Student: A lone phenylalanine sits among the strand residues of this site, on a bacterial YgiT-type zinc finger domain-containing protein.

The target is: MNCQICGKKSASIKKVTKSFGRGPRLVVIEDIPVLSCSSCHESYVTADTAREIDRIRKNRTAIGKAKRVLVASFKESAA

The starting antibody Fv is: VH: DVQLQESGPGLVKPSQSLSLTCSVTGYPHTLQGPVNWIRQFPGNKLEWMGYINMFGSTRYNPSLKNRVSITRDTSKNQFFLKLNSVTAEDTARYYCTRRSGGYRYWGQGTLVTVSA VL: DIVMTQSQKFMSTSVGDRVSITCKASQNVGKNLAWYQQKPGQSPKLLIYSANNRATGVPDRFTGSGSGTDFTLTINNMKSEDLADYFCQQDNIRTMTFGAGTKLELK

Here is the predicted structure of the unmutated complex.
Amino acid sequence: MNCQICGKKSASIKKVTKSFGRGPRLVVIEDIPVLSCSSCHESYVTADTAREIDRIRKNRTAIGKAKRVLVASFKESAA
Amino acid sequence: DVQLQESGPGLVKPSQSLSLTCSVTGYPHTLQGPVNWIRQFPGNKLEWMGYINMFGSTRYNPSLKNRVSITRDTSKNQFFLKLNSVTAEDTARYYCTRRSGGYRYWGQGTLVTVSA
Amino acid sequence: DIVMTQSQKFMSTSVGDRVSITCKASQNVGKNLAWYQQKPGQSPKLLIYSANNRATGVPDRFTGSGSGTDFTLTINNMKSEDLADYFCQQDNIRTMTFGAGTKLELK
């Protein structure tokens, strides 16, 4: 598809998962549609996508579904 | 074409907060890439203040000691800078910028004077 | 914190000359370096990105070179319209820092 930044036919949609916040404020948003251009190397989202991200982040407890996840902490090597 | 326009009060009293708006146009179906705030002091020194990325996450220049915050309103395609506890040393021309491939889009900048 | 040093604060030059402006980074920045031109009363204008790529609309007489820590902006066949301040900037995703600038003046 056409890149809306450089105009070349080198943009594609990639679904990404991003986490926001830490601990009890953590929210994970899956399947965010990100446009990425292989020619100019820019990545962007549409305004509708950005608005939805902001809406989810502001209303995470009403919108999010609680799931169990494995959490590991990085440790210094035992010497 | 992307066009950026900074706006806000030109005069702020010491110890108060400086609040600026960046309005971005030229993106029907609006693209949300990183927006940076950069200021230029008298004597032409440039300082990066921070950015907000396409996901709404922010990063700030540590030298501003947490005095800075950047937010956005995606329904208006506007970005906001707040700088707390200003002094005369914060007198500068403030720019919002967006990177786009081989382009770096800069607004015209808005002069903010901090004076009693 | 990456410090960008432009050791030449002022440079006197003549129309037609070849001018070289240098910039040194305190740490290796690879090719993440941009050059900006700023004329009085105007916003900075991008000339070079990624060390050696001319921005759209920038004349061929502007060339960028270098990588790592040592970078040069070269203006071949200097024109009167090229009298301006020139800034280097490291464009690391996490931070940005600028050089203090180099002002080109006529002799």

Tutor: All complexes here are modelled, so structures and binding outcomes are predictions, not measurements. H: and L: mark the antibody's heavy and light chains, target residues have no prefix, and numbering is sequential along each chain.

Student: H:Met54 in CDR-H2 touches Val34, Ser43, Tyr44 and Val45, and the H:Gly101 backbone in CDR-H3 hydrogen-bonds to Glu42. Is binding lower or higher after H:p.Met54Tyr/p.Gly101His?

Tutor: Lower, in the prediction. The pose shifts: H:Tyr54 meets Val45, Ala50 and Ile53, H:His101 bonds to the backbone from Gln4 to Cys6, and H:Phe55 loses Val16, Phe20 and Ile32. That lost packing may outweigh the gains.

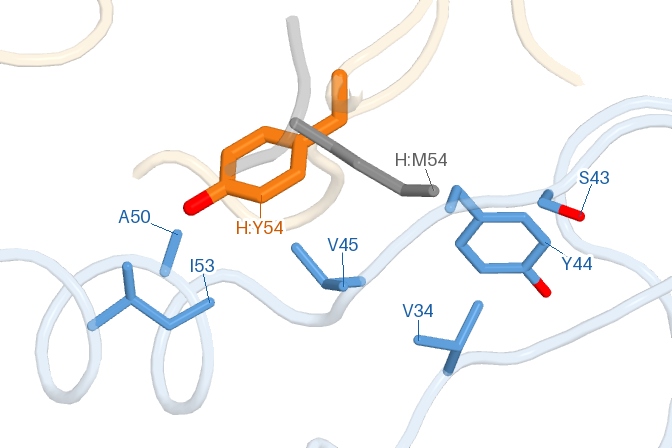
H:p.Met54Tyr near Val34, Val45 and Ile53, with the old side chain gray, the new orange and target residues blue. Here and below, any dashes link polar atoms that lie close in one sampled model; the text follows the consensus of the predictions, so the two can differ.

Student: H:Ser57 grazes Phe20 and Arg57. Would dropping H:p.Ser57Asp mean missing a better binder?

Tutor: No, predicted binding declines. Aspartate gains salt bridges to Lys18 and Arg57 and rests on Phe20, so the contacts don't explain it.

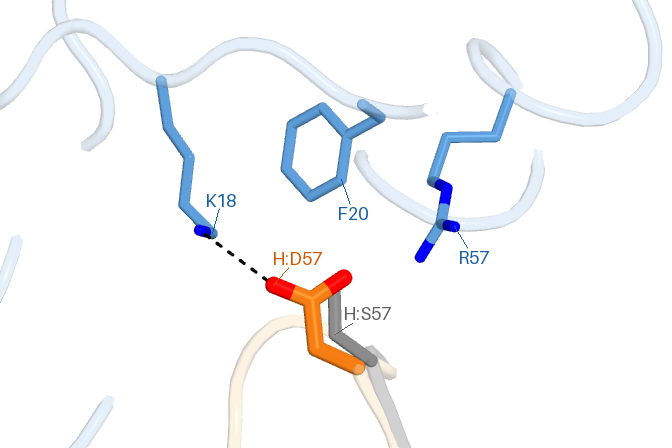
H:p.Ser57Asp beside Lys18, Phe20 and Arg57.

Student: H:Ser100 brushes Ile5 and Glu42. Is H:p.Ser100Ala stronger or weaker than the baseline?

Tutor: Neither; it is predicted to bind equivalently. Alanine keeps both faint contacts, suggesting the hydroxyl adds little.

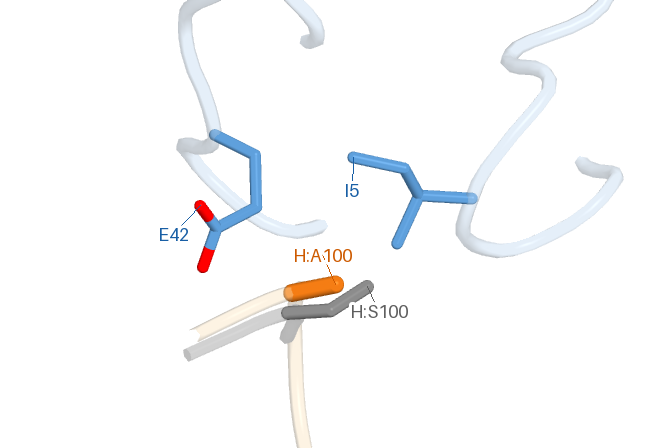
H:p.Ser100Ala beside Ile5 and Glu42.

Student: Would H:p.Ser57Thr/p.Gly101Arg, replacing the serine near Phe20 and the glycine bonded to Glu42, mature affinity?

Tutor: No, computed affinity stays flat. H:Thr57 remains peripheral and H:Arg101 finds no lasting partner, but H:Ser100 now bonds to Glu42, perhaps compensating.

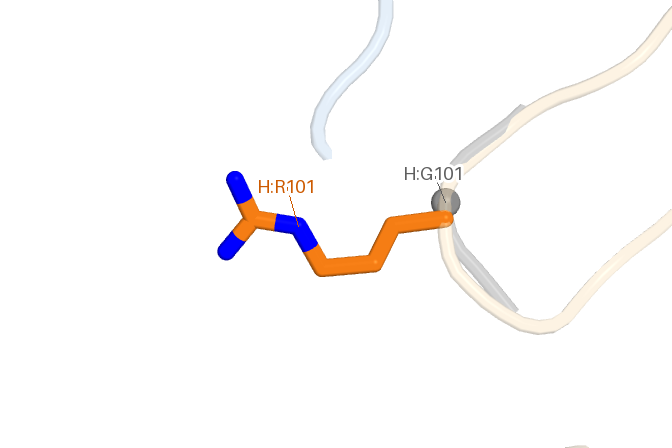
H:p.Gly101Arg, with the old binder overlaid on the new pose.

Student: H:Leu31 in CDR-H1 lies against Gln4, Ile5 and Tyr44, and the H:Gly56 backbone bonds to Arg57. Does binding fall or rise with H:p.Leu31Ile/p.Gly56Gln?

Tutor: It is predicted to fall steeply, and no reliable pose emerges. Glycine may permit a turn that glutamine strains, though this round cannot separate the edits.

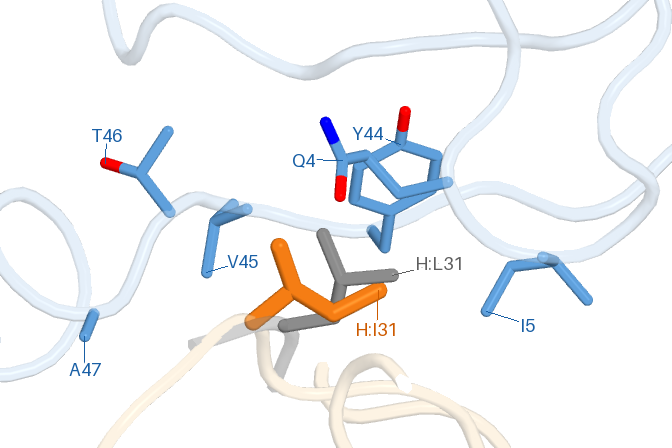
H:p.Leu31Ile near Gln4, Ile5 and Tyr44.

Student: H:Phe55 nestles among Val16, Lys18, Phe20, Ile32 and Val34, its backbone bonded to Arg57, while H:Ser57 skims Phe20. Would I lose a better binder by skipping H:p.Phe55Ile/p.Ser57Trp?

Tutor: No, modelled binding declines sharply, leaving the placement uncertain. Isoleucine may fit the hydrophobic patch poorly, or tryptophan may crowd its edge.

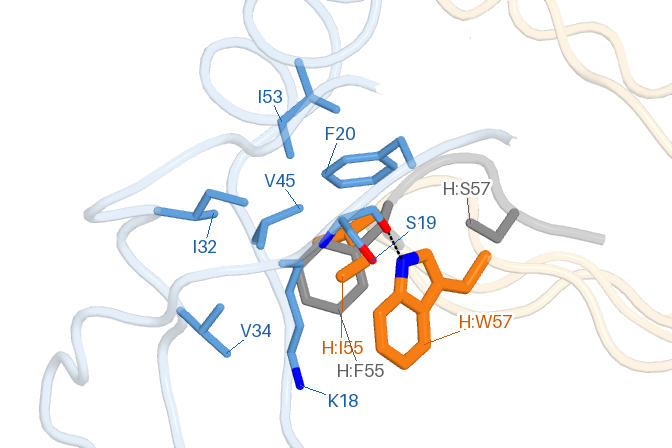
H:p.Phe55Ile/p.Ser57Trp near Lys18, Phe20 and Ile32.

Student: H:His29 lightly contacts Gln4 and Ala47, as H:Arg99 does Glu42. Which describes H:p.His29Leu/p.Arg99Asp, stronger or weaker?

Tutor: Weaker, by prediction. Neither new residue holds the target, and H:Gln32 loses its backbone bond to Val45, a plausible cost.

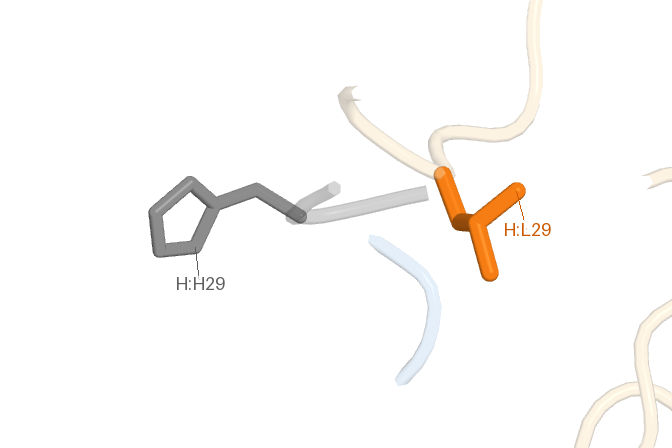
H:p.His29Leu, with the old binder overlaid on the new pose.

Student: Is H:p.Leu31Ile alone, replacing the leucine against Gln4, Ile5 and Tyr44, affinity-maturing?

Tutor: Yes, predicted affinity improves, making this the baseline. H:Ile31 touches Ala47 and Ala50 and takes over the Val45 backbone bond from H:Gln32. H:Thr30 covers Gln4 and Tyr44, and H:His29 bonds to Ala47. Branching nearer the backbone may reseat the loop. This also implicates H:p.Gly56Gln in the earlier pair's loss.

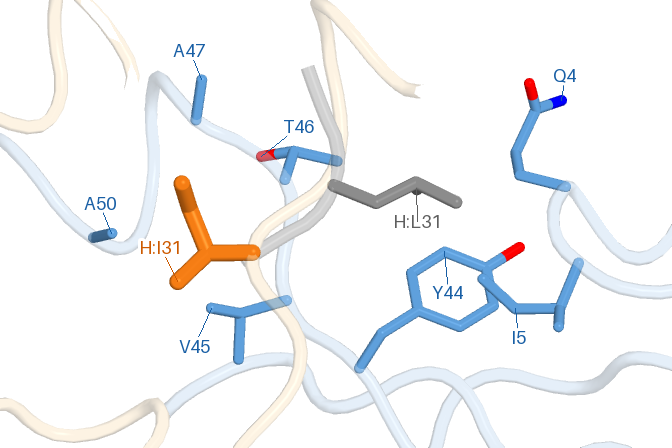
H:p.Leu31Ile near Val45, Ala47 and Ala50.

Student: H:Phe55 occupies the Phe20 patch, and H:Ser100 sits near Ile5 and Glu42. Is binding lower or higher after H:p.Phe55Lys/p.Ser100Val?

Tutor: Far lower in the model, with no dependable pose. Burying a charge among hydrophobic side chains is probably costly, although valine may contribute.

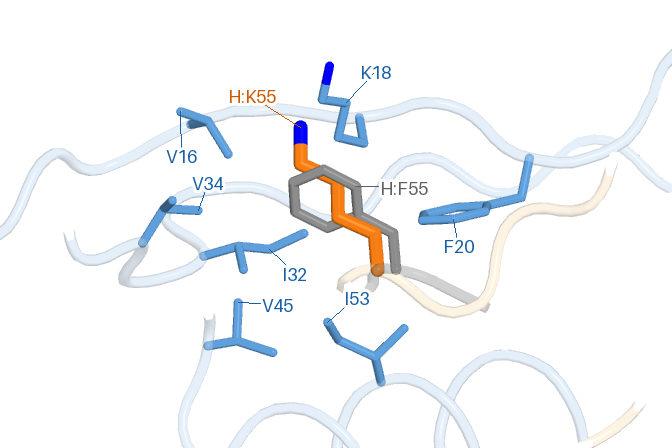
H:p.Phe55Lys overlaid on the earlier pose, near Phe20, Ile32 and Val34.

Student: H:Ile31 contacts Val45, Ala47 and Ala50, and H:Phe55 has its usual patch. Would omitting H:p.Ile31Thr/p.Phe55Asn forfeit a better binder?

Tutor: No, expected binding drops greatly, and the pose is unresolved. Both edits trade hydrophobic surface for polar groups, so either could be responsible.

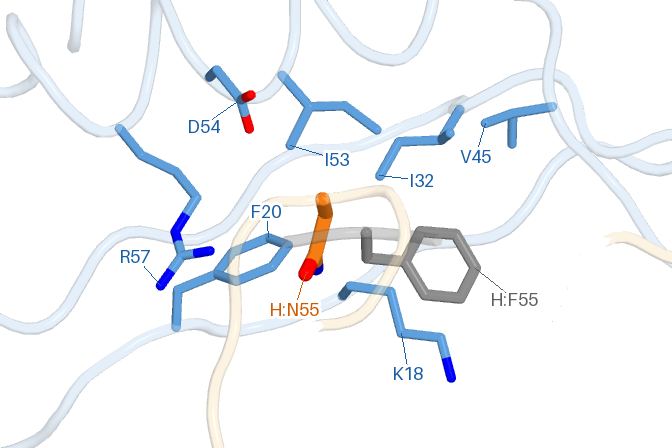
H:p.Phe55Asn overlaid on the earlier pose, near Phe20, Ile32 and Arg57.

Student: H:Tyr27 leans on Ile5, while H:Ser57 hardly reaches Phe20 and Arg57. Is H:p.Tyr27Lys/p.Ser57Glu stronger or weaker?

Tutor: Stronger, as computed, and both edits join the baseline. H:Glu57 forms a salt bridge with Lys18 and lies against Phe20, whereas H:Lys27 has no stable contact. Glutamate's longer reach may suit this spot better than aspartate's, but neither edit is tested alone.

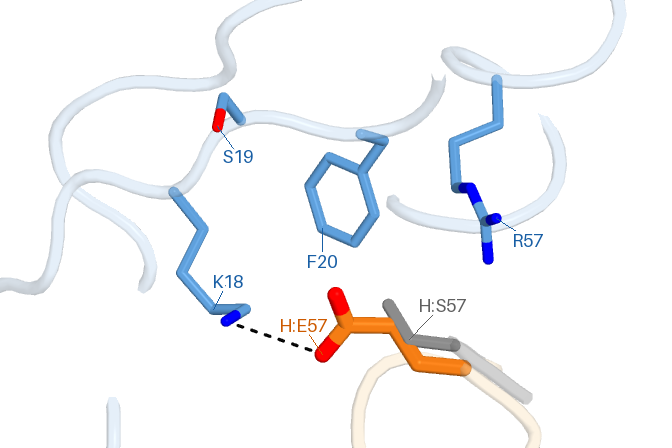
H:p.Ser57Glu beside Lys18, Phe20 and Arg57.

Student: H:Gly33 has no regular partner, and H:Gly101 offers only its backbone bond to Glu42. Does H:p.Gly33Met/p.Gly101Leu mature affinity?

Tutor: Yes, in the prediction, and both carry forward. H:Met33 reaches Ile5, and H:Leu101 covers His41 and Glu42 while keeping the bond. H:Gly102 also bonds to Glu42, and H:Tyr103 gains Ile5 and Cys6. Together, the edits probably fill unused space.

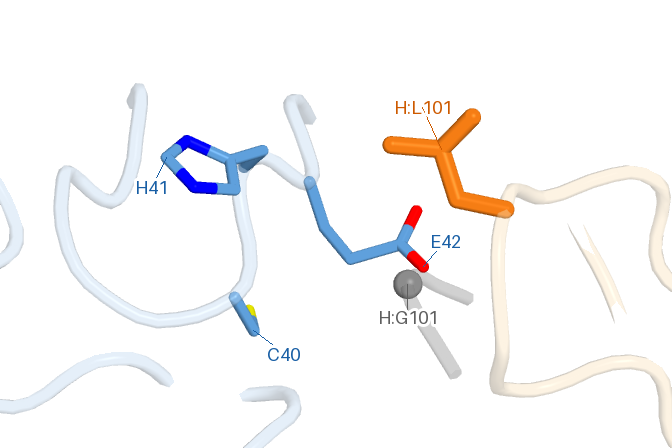
H:p.Gly101Leu near Cys40, His41 and Glu42, with the old binder overlaid on the new pose.

Student: In this baseline H:Ile31 touches Gln4, Ile5 and Tyr44, and H:Phe55 touches Lys18, Phe20, Ile32 and Val34. Does H:p.Ile31Met/p.Phe55Trp lower or raise binding?

Tutor: It lowers predicted binding greatly. Tryptophan adds Ile53, but methionine keeps only Gln4, and CDR-H3 loses contacts with Cys40, His41 and Glu42. Either new shape might unsettle the wider fit.

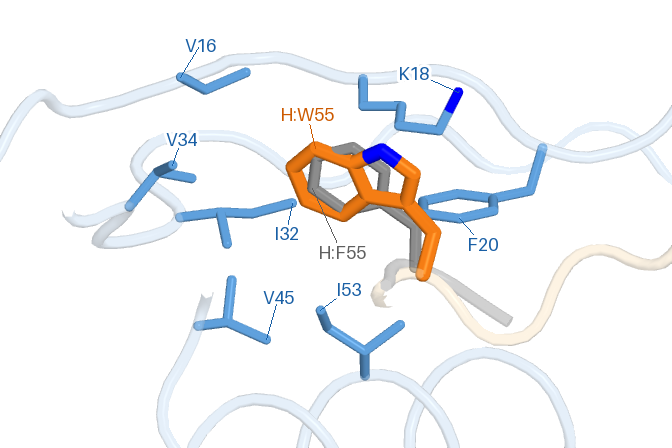
H:p.Phe55Trp near Phe20, Ile32 and Ile53.

Student: H:p.Ile31His changes only the residue against Gln4, Ile5 and Tyr44. Would dropping it mean missing an improvement?

Tutor: No, modelled binding declines. Histidine makes no persistent contact, and CDR-H3 loosens at His41, Glu42 and Ile5, though H:Leu101 gains Cys40. A polar ring seems ill suited here.

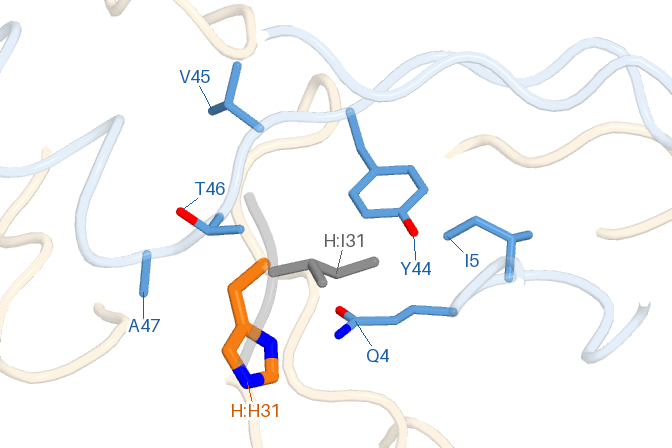
H:p.Ile31His near Gln4, Ile5 and Tyr44.

Student: H:Met54 lies along Ser43, Tyr44 and Val45, while H:Arg99 now lacks a steady partner. Is H:p.Met54Pro/p.Arg99Phe stronger or weaker?

Tutor: Weaker, by prediction. Proline only skims Val45 and Ala50, H:Phe99 stays unengaged, and H:Tyr103 loses Cys6, Cys40 and Glu42. Extra packing by H:Gln32 and H:Phe55 apparently cannot compensate.

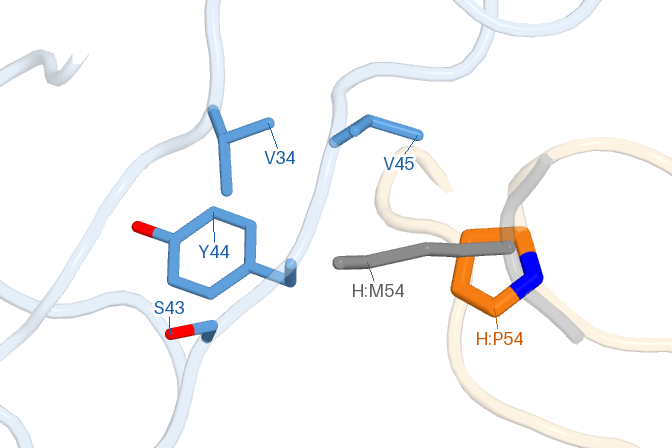
H:p.Met54Pro beside Ser43, Tyr44 and Val45.

Student: H:Gln32 touches Ala50 and again pairs backbones with Val45. Would H:p.Gln32Ile count as affinity-maturing?

Tutor: No, computed affinity stays flat despite added packing against Val45 and Ala47. The backbone bond survives and may matter more than the side chain.

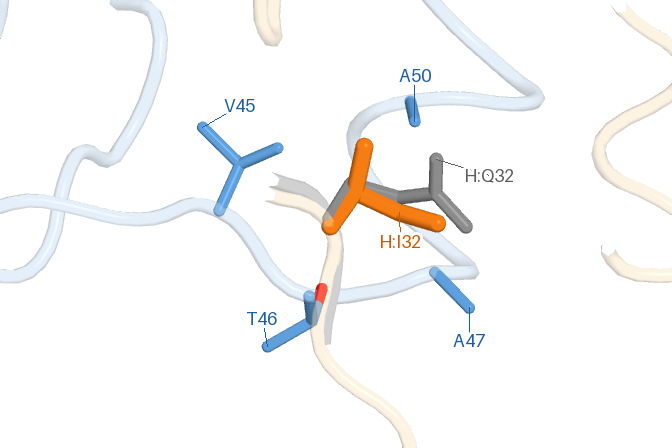
H:p.Gln32Ile beside Val45, Ala47 and Ala50.

Student: H:Leu101 covers His41 and Glu42. If I discard H:p.Leu101Lys, do I miss a better binder?

Tutor: No, it is expected to bind about the same. Lysine keeps His41 and the backbone bond to Glu42 but forms no salt bridge. Its hydrocarbon stem probably substitutes for leucine.

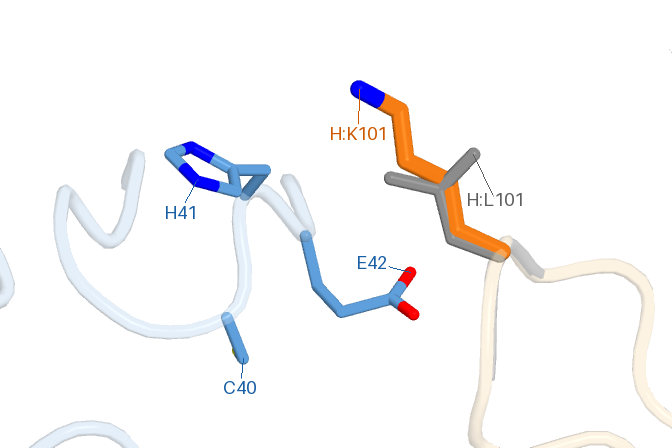
H:p.Leu101Lys beside Cys40, His41 and Glu42.

Student: H:Tyr103 contacts Ile5, Cys6, Cys40 and Glu42. Is binding lower or higher after H:p.Tyr103Phe?

Tutor: Lower, as modelled. The ring disengages, H:Leu101 loses His41, and H:Gly102 loses its Glu42 bond. The hydroxyl may help position the loop, though it shows no hydrogen bond to the target.

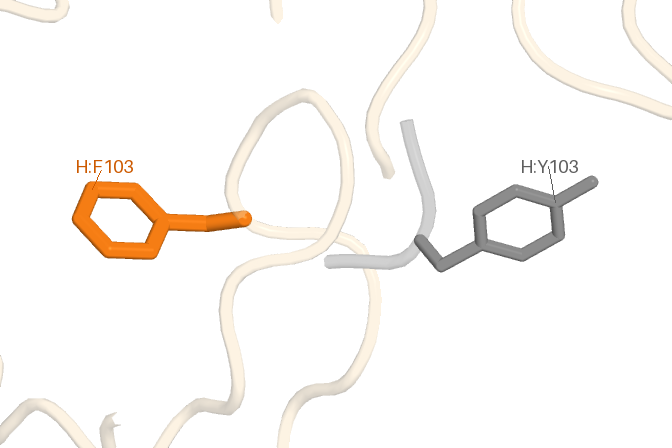
H:p.Tyr103Phe, with the old binder overlaid on the new pose.

Student: Which design comes out best?

Tutor: The one carrying H:p.Tyr27Lys/p.Leu31Ile/p.Gly33Met/p.Ser57Glu/p.Gly101Leu. It is predicted to bind far better than the start, through a confidently modelled heavy-chain interface.

Its sequence is: VH: DVQLQESGPGLVKPSQSLSLTCSVTGKPHTIQMPVNWIRQFPGNKLEWMGYINMFGETRYNPSLKNRVSITRDTSKNQFFLKLNSVTAEDTARYYCTRRSLGYRYWGQGTLVTVSA VL: DIVMTQSQKFMSTSVGDRVSITCKASQNVGKNLAWYQQKPGQSPKLLIYSANNRATGVPDRFTGSGSGTDFTLTINNMKSEDLADYFCQQDNIRTMTFGAGTKLELK

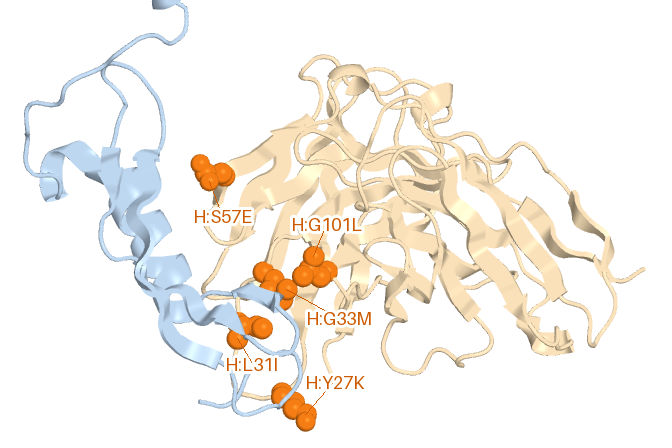
The final complex, with the target pale blue, the binder pale orange and changed side chains as orange spheres.

Student: What does this target want from a binder?

Tutor: The predictions favor well-fitted hydrophobic packing: H:Phe55 against Phe20, Ile32 and Val34, flexible H:Met54 along Ser43 to Val45, and H:Ile31 with H:Met33 around Ile5. Near Cys40 to Glu42, they favor H:Tyr103 with its hydroxyl, and leucine or lysine at H:101.

Polar contacts frame that packing. H:Thr30 and H:Gln32 pair backbones with Ala47 and Val45, CDR-H2's backbone bonds to Arg57, and CDR-H3's bonds to Glu42. Salt bridges join H:Glu57 to Lys18 and framework H:Arg72 to Asp54.

The predictions disfavor histidine at H:31, aspartate at H:57 and phenylalanine at H:103. They also argue against replacing H:Met54, H:Gly56 and especially H:Phe55, although that evidence comes from paired edits.